# A nanobody against the UPF0235 protein OCH239_11785

The surface covered by the binder consisted mostly of β-strands, together with neighboring loops and a residue from a helix. It belonged to the UPF0235 protein OCH239_11785 of Alphaproteobacteria, and the sequence used may represent one domain of that protein.

Target sequence: MKPPDLSHLAQPGSTLSLRVTPRASRDAVEETAAGLKVRVTAPPEDGKANAAVQKLLAKALGIAKTRLTLIAGQTSRDKVFRID

Starting nanobody (VHH): QVQLQESGGGLVQPGGSLRLSCTASESIILLEYIGWYRQISGKERELVARIETWTDKIDYSDSVKGRFTITRDNTKNTVYLQMNSLKRGDTAVYYCNARRLLYGKEEDIWGQGTQVTVSS

Here is the predicted structure of the unmutated complex.
Amino acid sequence: MKPPDLSHLAQPGSTLSLRVTPRASRDAVEETAAGLKVRVTAPPEDGKANAAVQKLLAKALGIAKTRLTLIAGQTSRDKVFRID
Amino acid sequence: QVQLQESGGGLVQPGGSLRLSCTASESIILLEYIGWYRQISGKERELVARIETWTDKIDYSDSVKGRFTITRDNTKNTVYLQMNSLKRGDTAVYYCNARRLLYGKEEDIWGQGTQVTVSS
Repeated sequence: MKPPDLSHLAQPGSTLSLRVTPRASRDAVEETAAGLKVRVTAPPEDGKANAAVQKLLAKALGIAKTRLTLIAGQTSRDKVFRID
Repeated sequence: QVQLQESGGGLVQPGGSLRLSCTASESIILLEYIGWYRQISGKERELVARIETWTDKIDYSDSVKGRFTITRDNTKNTVYLQMNSLKRGDTAVYYCNARRLLYGKEEDIWGQGTQVTVSS
């Protein structure tokens, strides 16, 4: 399945609130009324889930992953990214 | 919709202490800021203390610096206001307040308020 097209959210300076599920059966991104729900197959330890989330989110947004900065929730399933 | 629930208000003598709690219905990591305002009878709401959650910057009003301390516990989705050396002028309804940015839109969230009365 293709990731959803979230390019409408890719405004510089904006923030995205995420709820992340690591160790999922597949990668997925879903836009909801409460924020983005993101599933990654990567495990949570050693920043692996965070890196997988960044990559998946960048693809859905249509931007380079280096434009995404994790500003909150480094060790939490609740995360906030800023689009630089 | 994020909800905020305050507790811990009450009646206290001048010089006394109270601790207020505010519990959010979702993770406070997702909130841009969370903190406390108060409304002294006959006056407009005023900031007491606020944590900018993504930077850990804390702002206090001048009237409470050195007497009040705001802290948080992310695992309980709760912020606390430790109020020491209370004065009669601290009598007010204390409101928990937070802001969330959701898809670029600001949501300004208020609790129901809790009364603090400092009475000699």

Residues are numbered sequentially along each chain, without an antibody numbering scheme. All structures and outcomes here were computed, and none was measured in a laboratory.

At the start, the binder engaged the target through all three complementarity-determining regions (CDRs). In CDR1, S27 hydrogen-bonded to target D78, I29 lay against A72, and L30 rested on S17 and D78. W54 of CDR2 covered target T15, I71, A72 and V80. In CDR3, L102 met target A34, while Y103 sat among L9, E31, T32, G35 and L36. Each trial was built on and compared with the working design, the best sequence up to that point.

## Trial 1: L30F and L101V

The paired substitutions L30F in CDR1 and L101V in CDR3 were predicted to strengthen binding. Phenylalanine kept the leucine's contacts with target S17 and D78 and also reached L18, while position 101 only grazed T15 and S17 with either side chain. A broad ring may have covered the strands more fully, although the two effects were not separated. Both substitutions entered the working design.

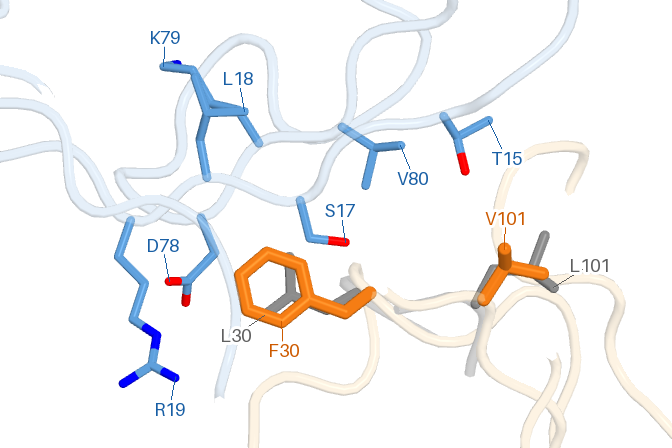
L30F and L101V near target T15, S17, L18 and D78, with old side chains in gray, new ones in orange and target residues in blue. These views use one predicted model apiece and draw its polar contacts as dashes; the text follows the consensus of the predictions, so the two can differ.

## Trial 2: E107Y

With E107Y in CDR3, predicted affinity increased. Neither side chain made steady contact with the target, but binder R100 gained a hydrogen bond to target S17. The effect was presumably indirect: removing a negative charge may have freed the arginine or altered the loop's shape. Y107 was carried forward.

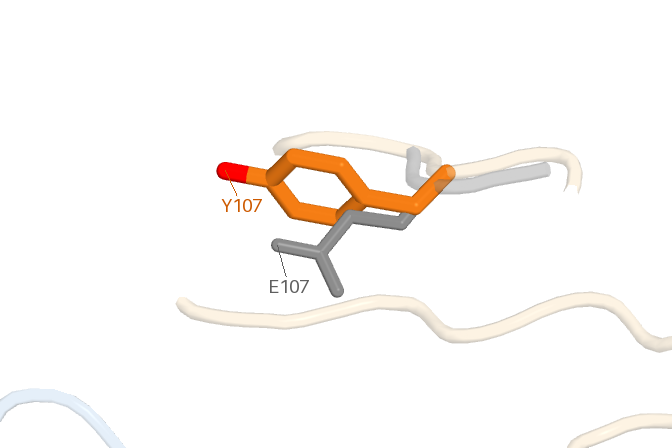
E107Y, with no target residue close enough to be drawn.

## Trial 3: F30I

F30I was predicted to weaken binding greatly. Isoleucine still touched target S17 but lost L18 and D78. It is hydrophobic like phenylalanine, so the difference probably lay in the reach and shape of its shorter, β-branched side chain. F30 stayed.

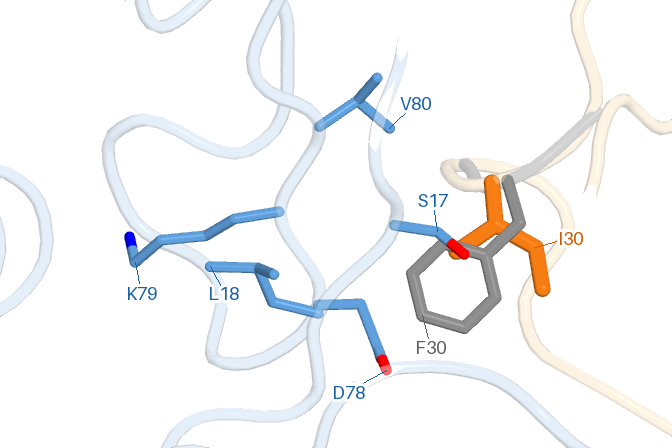
F30I beside target S17, L18 and D78.

## Trial 4: L102S

The CDR3 substitution L102S ranked far worse than the working design. Leucine had rested on target A34, whereas serine merely brushed T15 and the A33–G35 stretch. A small polar group seemed a poor replacement for nonpolar contact with an alanine, and leucine was kept.

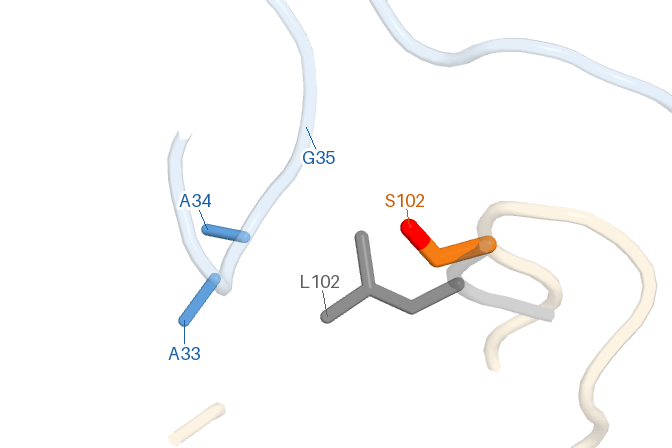
L102S next to target A33, A34 and G35.

## Trial 5: Y103N

Predicted affinity decreased sharply with Y103N. The tyrosine had lain against target L9, E31, G35 and L36 while hydrogen-bonding to the backbone of T32 and G35. Asparagine made only glancing contact with L9 and E31. Although able to form hydrogen bonds, it was apparently too short to reach the same partners or fill the space. Y103 remained.

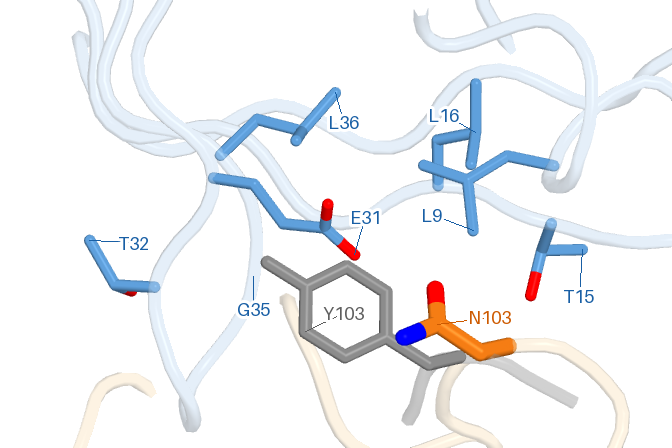
Y103N among target L9, E31, T32, G35 and L36.

## Trial 6: R100S and V101S

Together, R100S and V101S were predicted to impair binding severely. Binder R100 had hydrogen-bonded to target S17 and the backbone of A34, but serine there made no steady contact. S101 gained a hydrogen bond to target T15, where valine had made little contact. That bond may have been too little to replace the arginine's, though either substitution could have contributed. Neither was adopted.

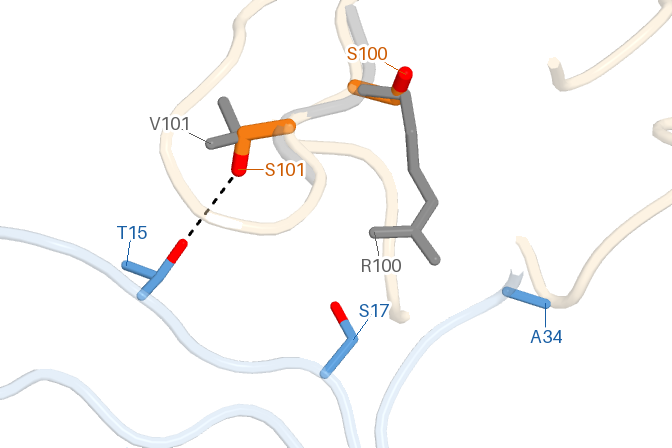
R100S and V101S near target T15, S17 and A34.

## Trial 7: R100S and Y103F

A variant carrying R100S and Y103F ranked far worse. It could not be placed reliably on the target, so its contacts were unknown. The pair removed the arginine's guanidinium group and the tyrosine's hydroxyl, the likely sources of CDR3's hydrogen bonds to target S17, T32, A34 and G35. The working design stood.

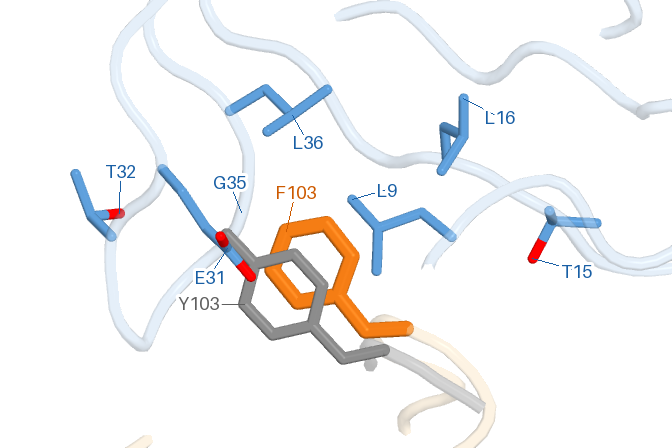
Y103F, part of this pair, near target L9, E31, T32, G35 and L36.

## Trial 8: Y103W

Y103W brought a large decrease in predicted affinity. Tryptophan still lay against target L9, E31 and G35, but it lost L36 and the hydrogen bonds to the T32 and G35 backbone. With both a smaller and a larger residue faring badly, the site appeared to need tyrosine's particular shape and terminal hydroxyl. Tyrosine was retained.

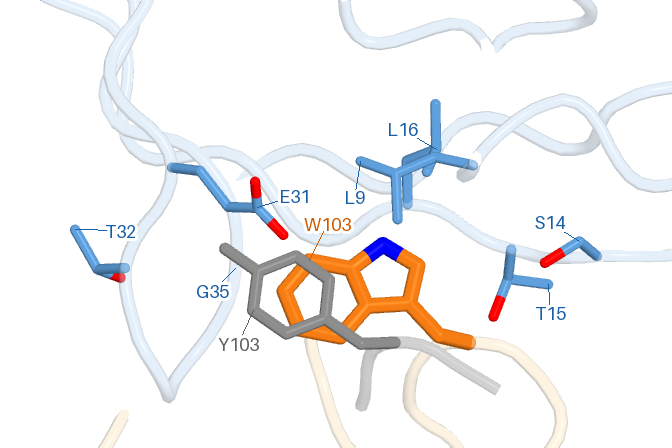
Y103W beside target L9, E31, T32 and G35.

## Trial 9: L102M

L102M was predicted to weaken binding. Methionine preserved the leucine's contact with target A34 and added A33, so the contacts did not explain the decline. Its more flexible chain may have been costlier to hold in place. The substitution was dropped.

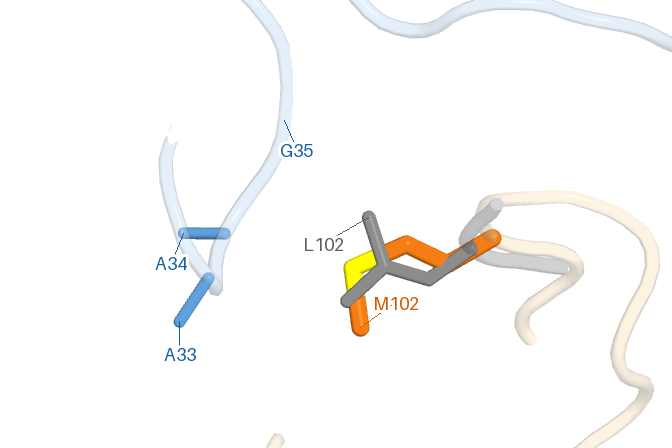
L102M alongside target A33, A34 and G35.

## Trial 10: F30W and L102E

Combining F30W with L102E was predicted to impair binding greatly. No dependable binding arrangement emerged. The pair enlarged the ring that had rested on target S17, L18 and D78 and put a negative charge where leucine had met A34. This trial could not apportion the loss between them, and the working design was unchanged.

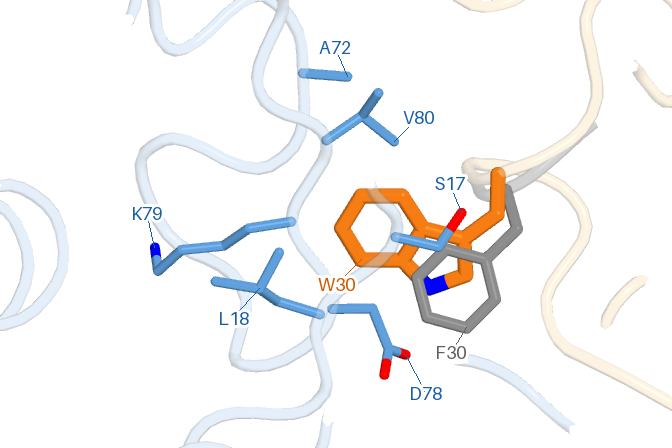
F30W near target S17, L18 and D78, with the variant laid onto the earlier design's pose.

## Trial 11: R100W and V101L

The substitutions R100W and V101L ranked worse as a pair. Tryptophan skimmed target A33 and A34 without reproducing the arginine's hydrogen bonds to S17 and A34. Leucine at 101, like valine, hardly engaged T15 and S17. The missing bonds were the more evident explanation, but neither substitution was isolated, and both were discarded.

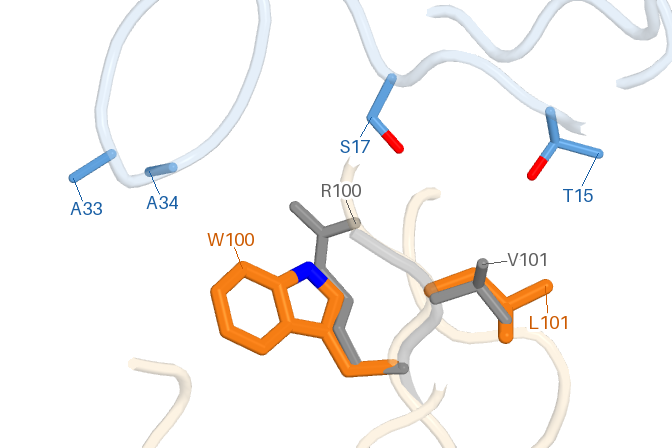
R100W and V101L near target T15, S17, A33 and A34.

## Trial 12: L102R

Predicted affinity fell steeply with L102R. Arginine lay against target A33 and A34 and formed new hydrogen bonds to the backbone of T32 and A33. Meanwhile, binder Y103 gained contact with target L16 but lost E31 and G35, including its hydrogen bond to the latter. The arginine's gains seem to have come at its neighbor's expense, and L102 stayed.

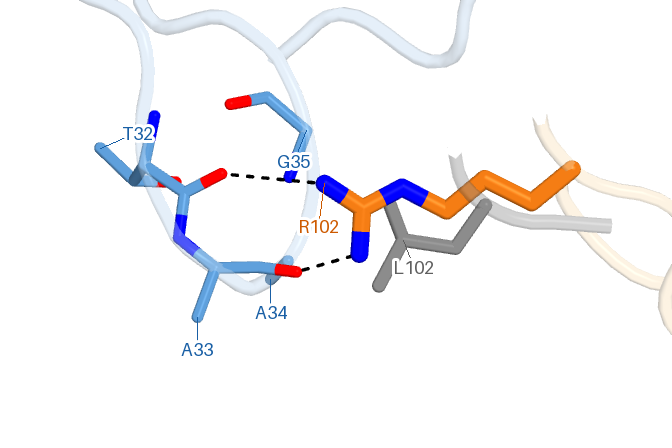
L102R beside the target stretch from T32 to G35.

## Trial 13: F30L and R100Y

F30L together with R100Y ranked far worse. The variant's position on the target was too uncertain for contacts to be assigned. It gave up both the ring that had reached target L18 and the arginine that had linked S17 and A34, perhaps loosening CDR1 and CDR3 at once. Neither substitution was kept.

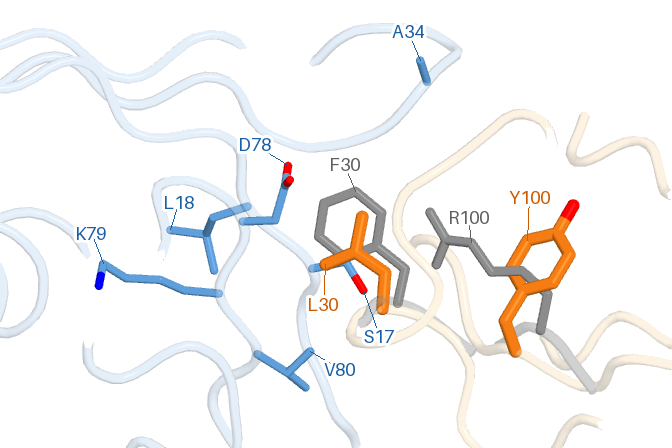
F30L and R100Y with target S17, L18, A34 and D78.

## Trial 14: F30L and Y103F

Pairing F30L with Y103F was predicted to weaken binding. L30 held only target D78, losing S17 and L18, and binder I29 also lost contact with D78. F103 kept the tyrosine's contacts with target L9, E31, G35 and L36 but, lacking a hydroxyl, lost the backbone hydrogen bonds. The pair was not adopted.

The decline was milder than in trials 7 and 13, where each of these substitutions accompanied a replacement of R100. That comparison indirectly suggested the arginine's importance.

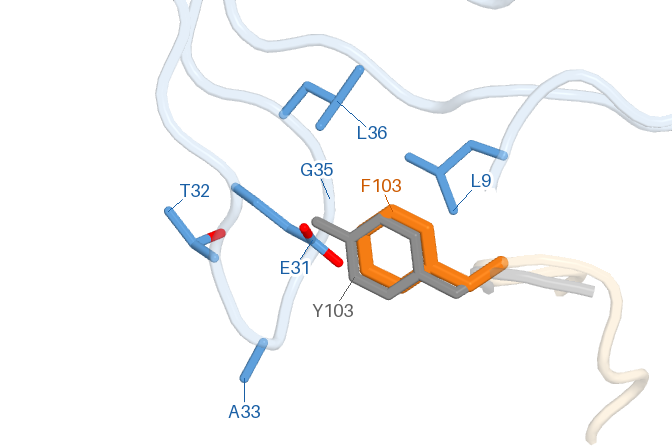
Y103F, part of this pair, among target L9, E31, T32, G35 and L36.

## Trial 15: L102Q

L102Q ranked worse than the working design. Glutamine exchanged the leucine's contact with target A34 for L16, S17 and G35, and hydrogen-bonded to both the side chain and backbone of S17. These added contacts did not account for the outcome, although burying an amide costs it favorable interactions with water. Leucine again remained.

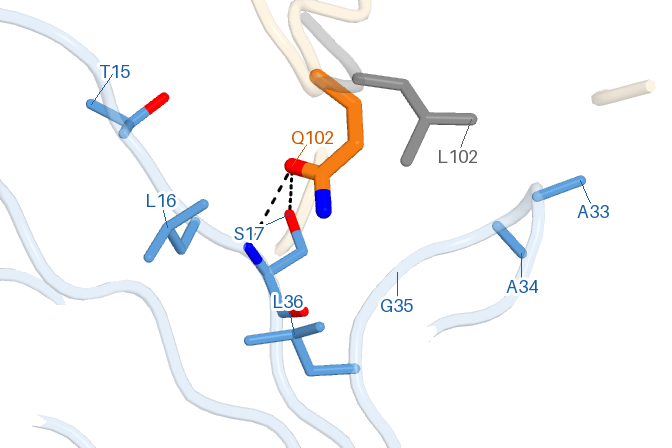
L102Q near target L16, S17, A34 and G35.

## Trial 16: F30W

On its own, F30W was predicted to improve binding. Tryptophan preserved the contacts with target S17, L18 and D78, extended to R19, and made hydrogen bonds to the backbone of L18 and K79. Its indole offers a wider face than phenylalanine and an NH donor, which plausibly suited these strands. W30 joined the working design. In hindsight, the loss in trial 10 probably arose from L102E or from the combination.

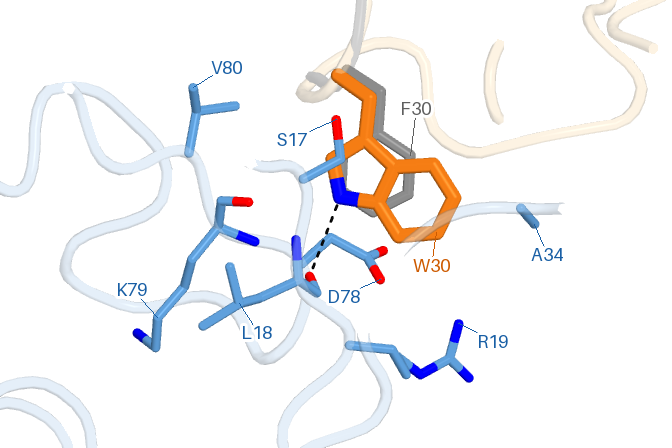
F30W against target S17, L18, R19, D78 and K79.

## Trial 17: R100P

R100P was predicted to weaken binding drastically. No trustworthy placement on the target was obtained. Proline cannot donate the hydrogen bonds that arginine had made to target S17 and A34, and its ring restricts the backbone, so lost bonds or a distorted CDR3 could have been responsible. R100 was retained.

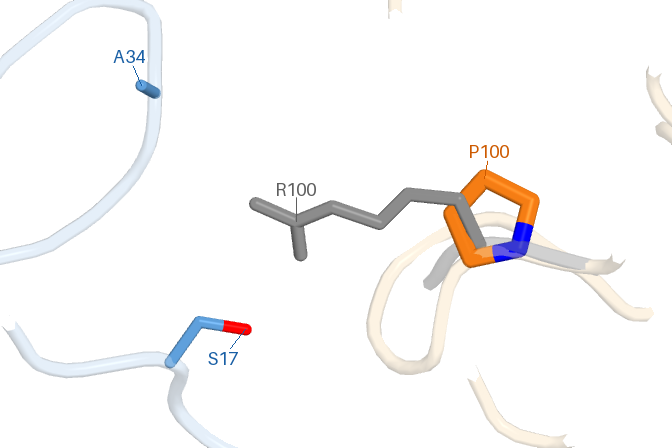
R100P near target S17 and A34, with the variant laid onto the earlier design's pose.

## Trial 18: L102Y and Y103I

With L102Y and Y103I, predicted affinity decreased greatly. Leucine at 102 had by now only brushed target A33–G35, whereas tyrosine settled against L16, S17 and G35. I103 kept only L9 from the former tyrosine's partners, and the backbones of binder V101 and I103 hydrogen-bonded to target T15. The loop appeared to have rearranged without making up for the vacated tyrosine site. The working design kept L102 and Y103.

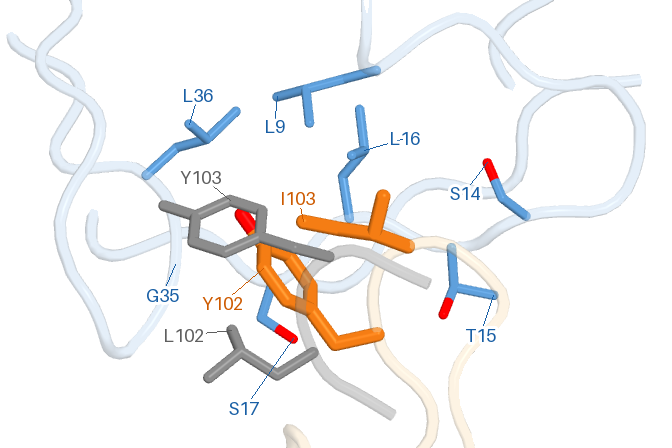
L102Y and Y103I among target L9, T15, L16, S17 and G35.

## Trial 19: S27R and R100H

S27R and R100H together ranked far worse. R27 replaced the serine's hydrogen bond to target D78 with a salt bridge, but also brought its positive charge close to target R19. H100 only grazed S17, losing the arginine's hydrogen bonds. Binder W30 gained contact with target A34 but lost its bond to the K79 backbone. Repulsion and lost hydrogen bonds could both have contributed, and neither substitution was carried forward.

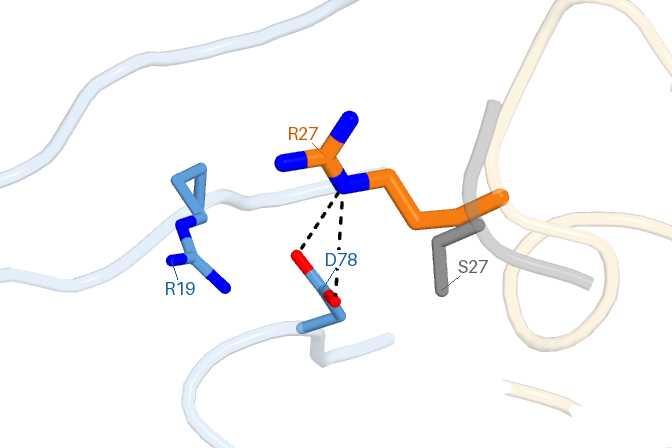
S27R beside target R19 and D78.

## The final design

The best design overall came from trial 16 and differed from the start by L30W, L101V and E107Y. It ranked far better than the starting nanobody, and its interface was predicted with confidence.

Final sequence: QVQLQESGGGLVQPGGSLRLSCTASESIIWLEYIGWYRQISGKERELVARIETWTDKIDYSDSVKGRFTITRDNTKNTVYLQMNSLKRGDTAVYYCNARRVLYGKEYDIWGQGTQVTVSS

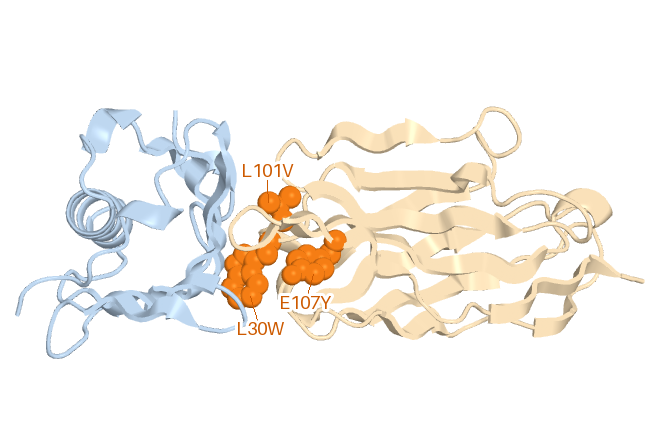
The final complex, with the target in pale blue, the binder in pale orange and side chains that differ from the start as orange spheres.

## What the target wanted from a binder

The predictions favored a large aromatic residue at binder position 30, preferably tryptophan, lying across target S17, L18, R19 and D78 and bonding to the strand backbone. At 103 they favored tyrosine, which combined a ring against L9, E31, G35 and L36 with hydrogen bonds to the T32 and G35 backbone. At 100 they favored arginine, linking target S17 and A34, although most of that evidence came from paired substitutions.

Leucine was preferred at 102 despite its modest contacts, and tyrosine outranked glutamate at 107 without steadily touching the target. Binder S27 on target D78, I29 on A72 and D78, and W54 on T15, I71, A72 and V80 completed the interface, but none was varied alone, and the last two were never varied.

The predictions argued against smaller aliphatic residues at 30, against replacing R100 or Y103, and against polar or charged residues at 102. New hydrogen bonds or a salt bridge were no guarantee of better predicted binding, particularly when the contacts of W30, R100 or Y103 were disturbed.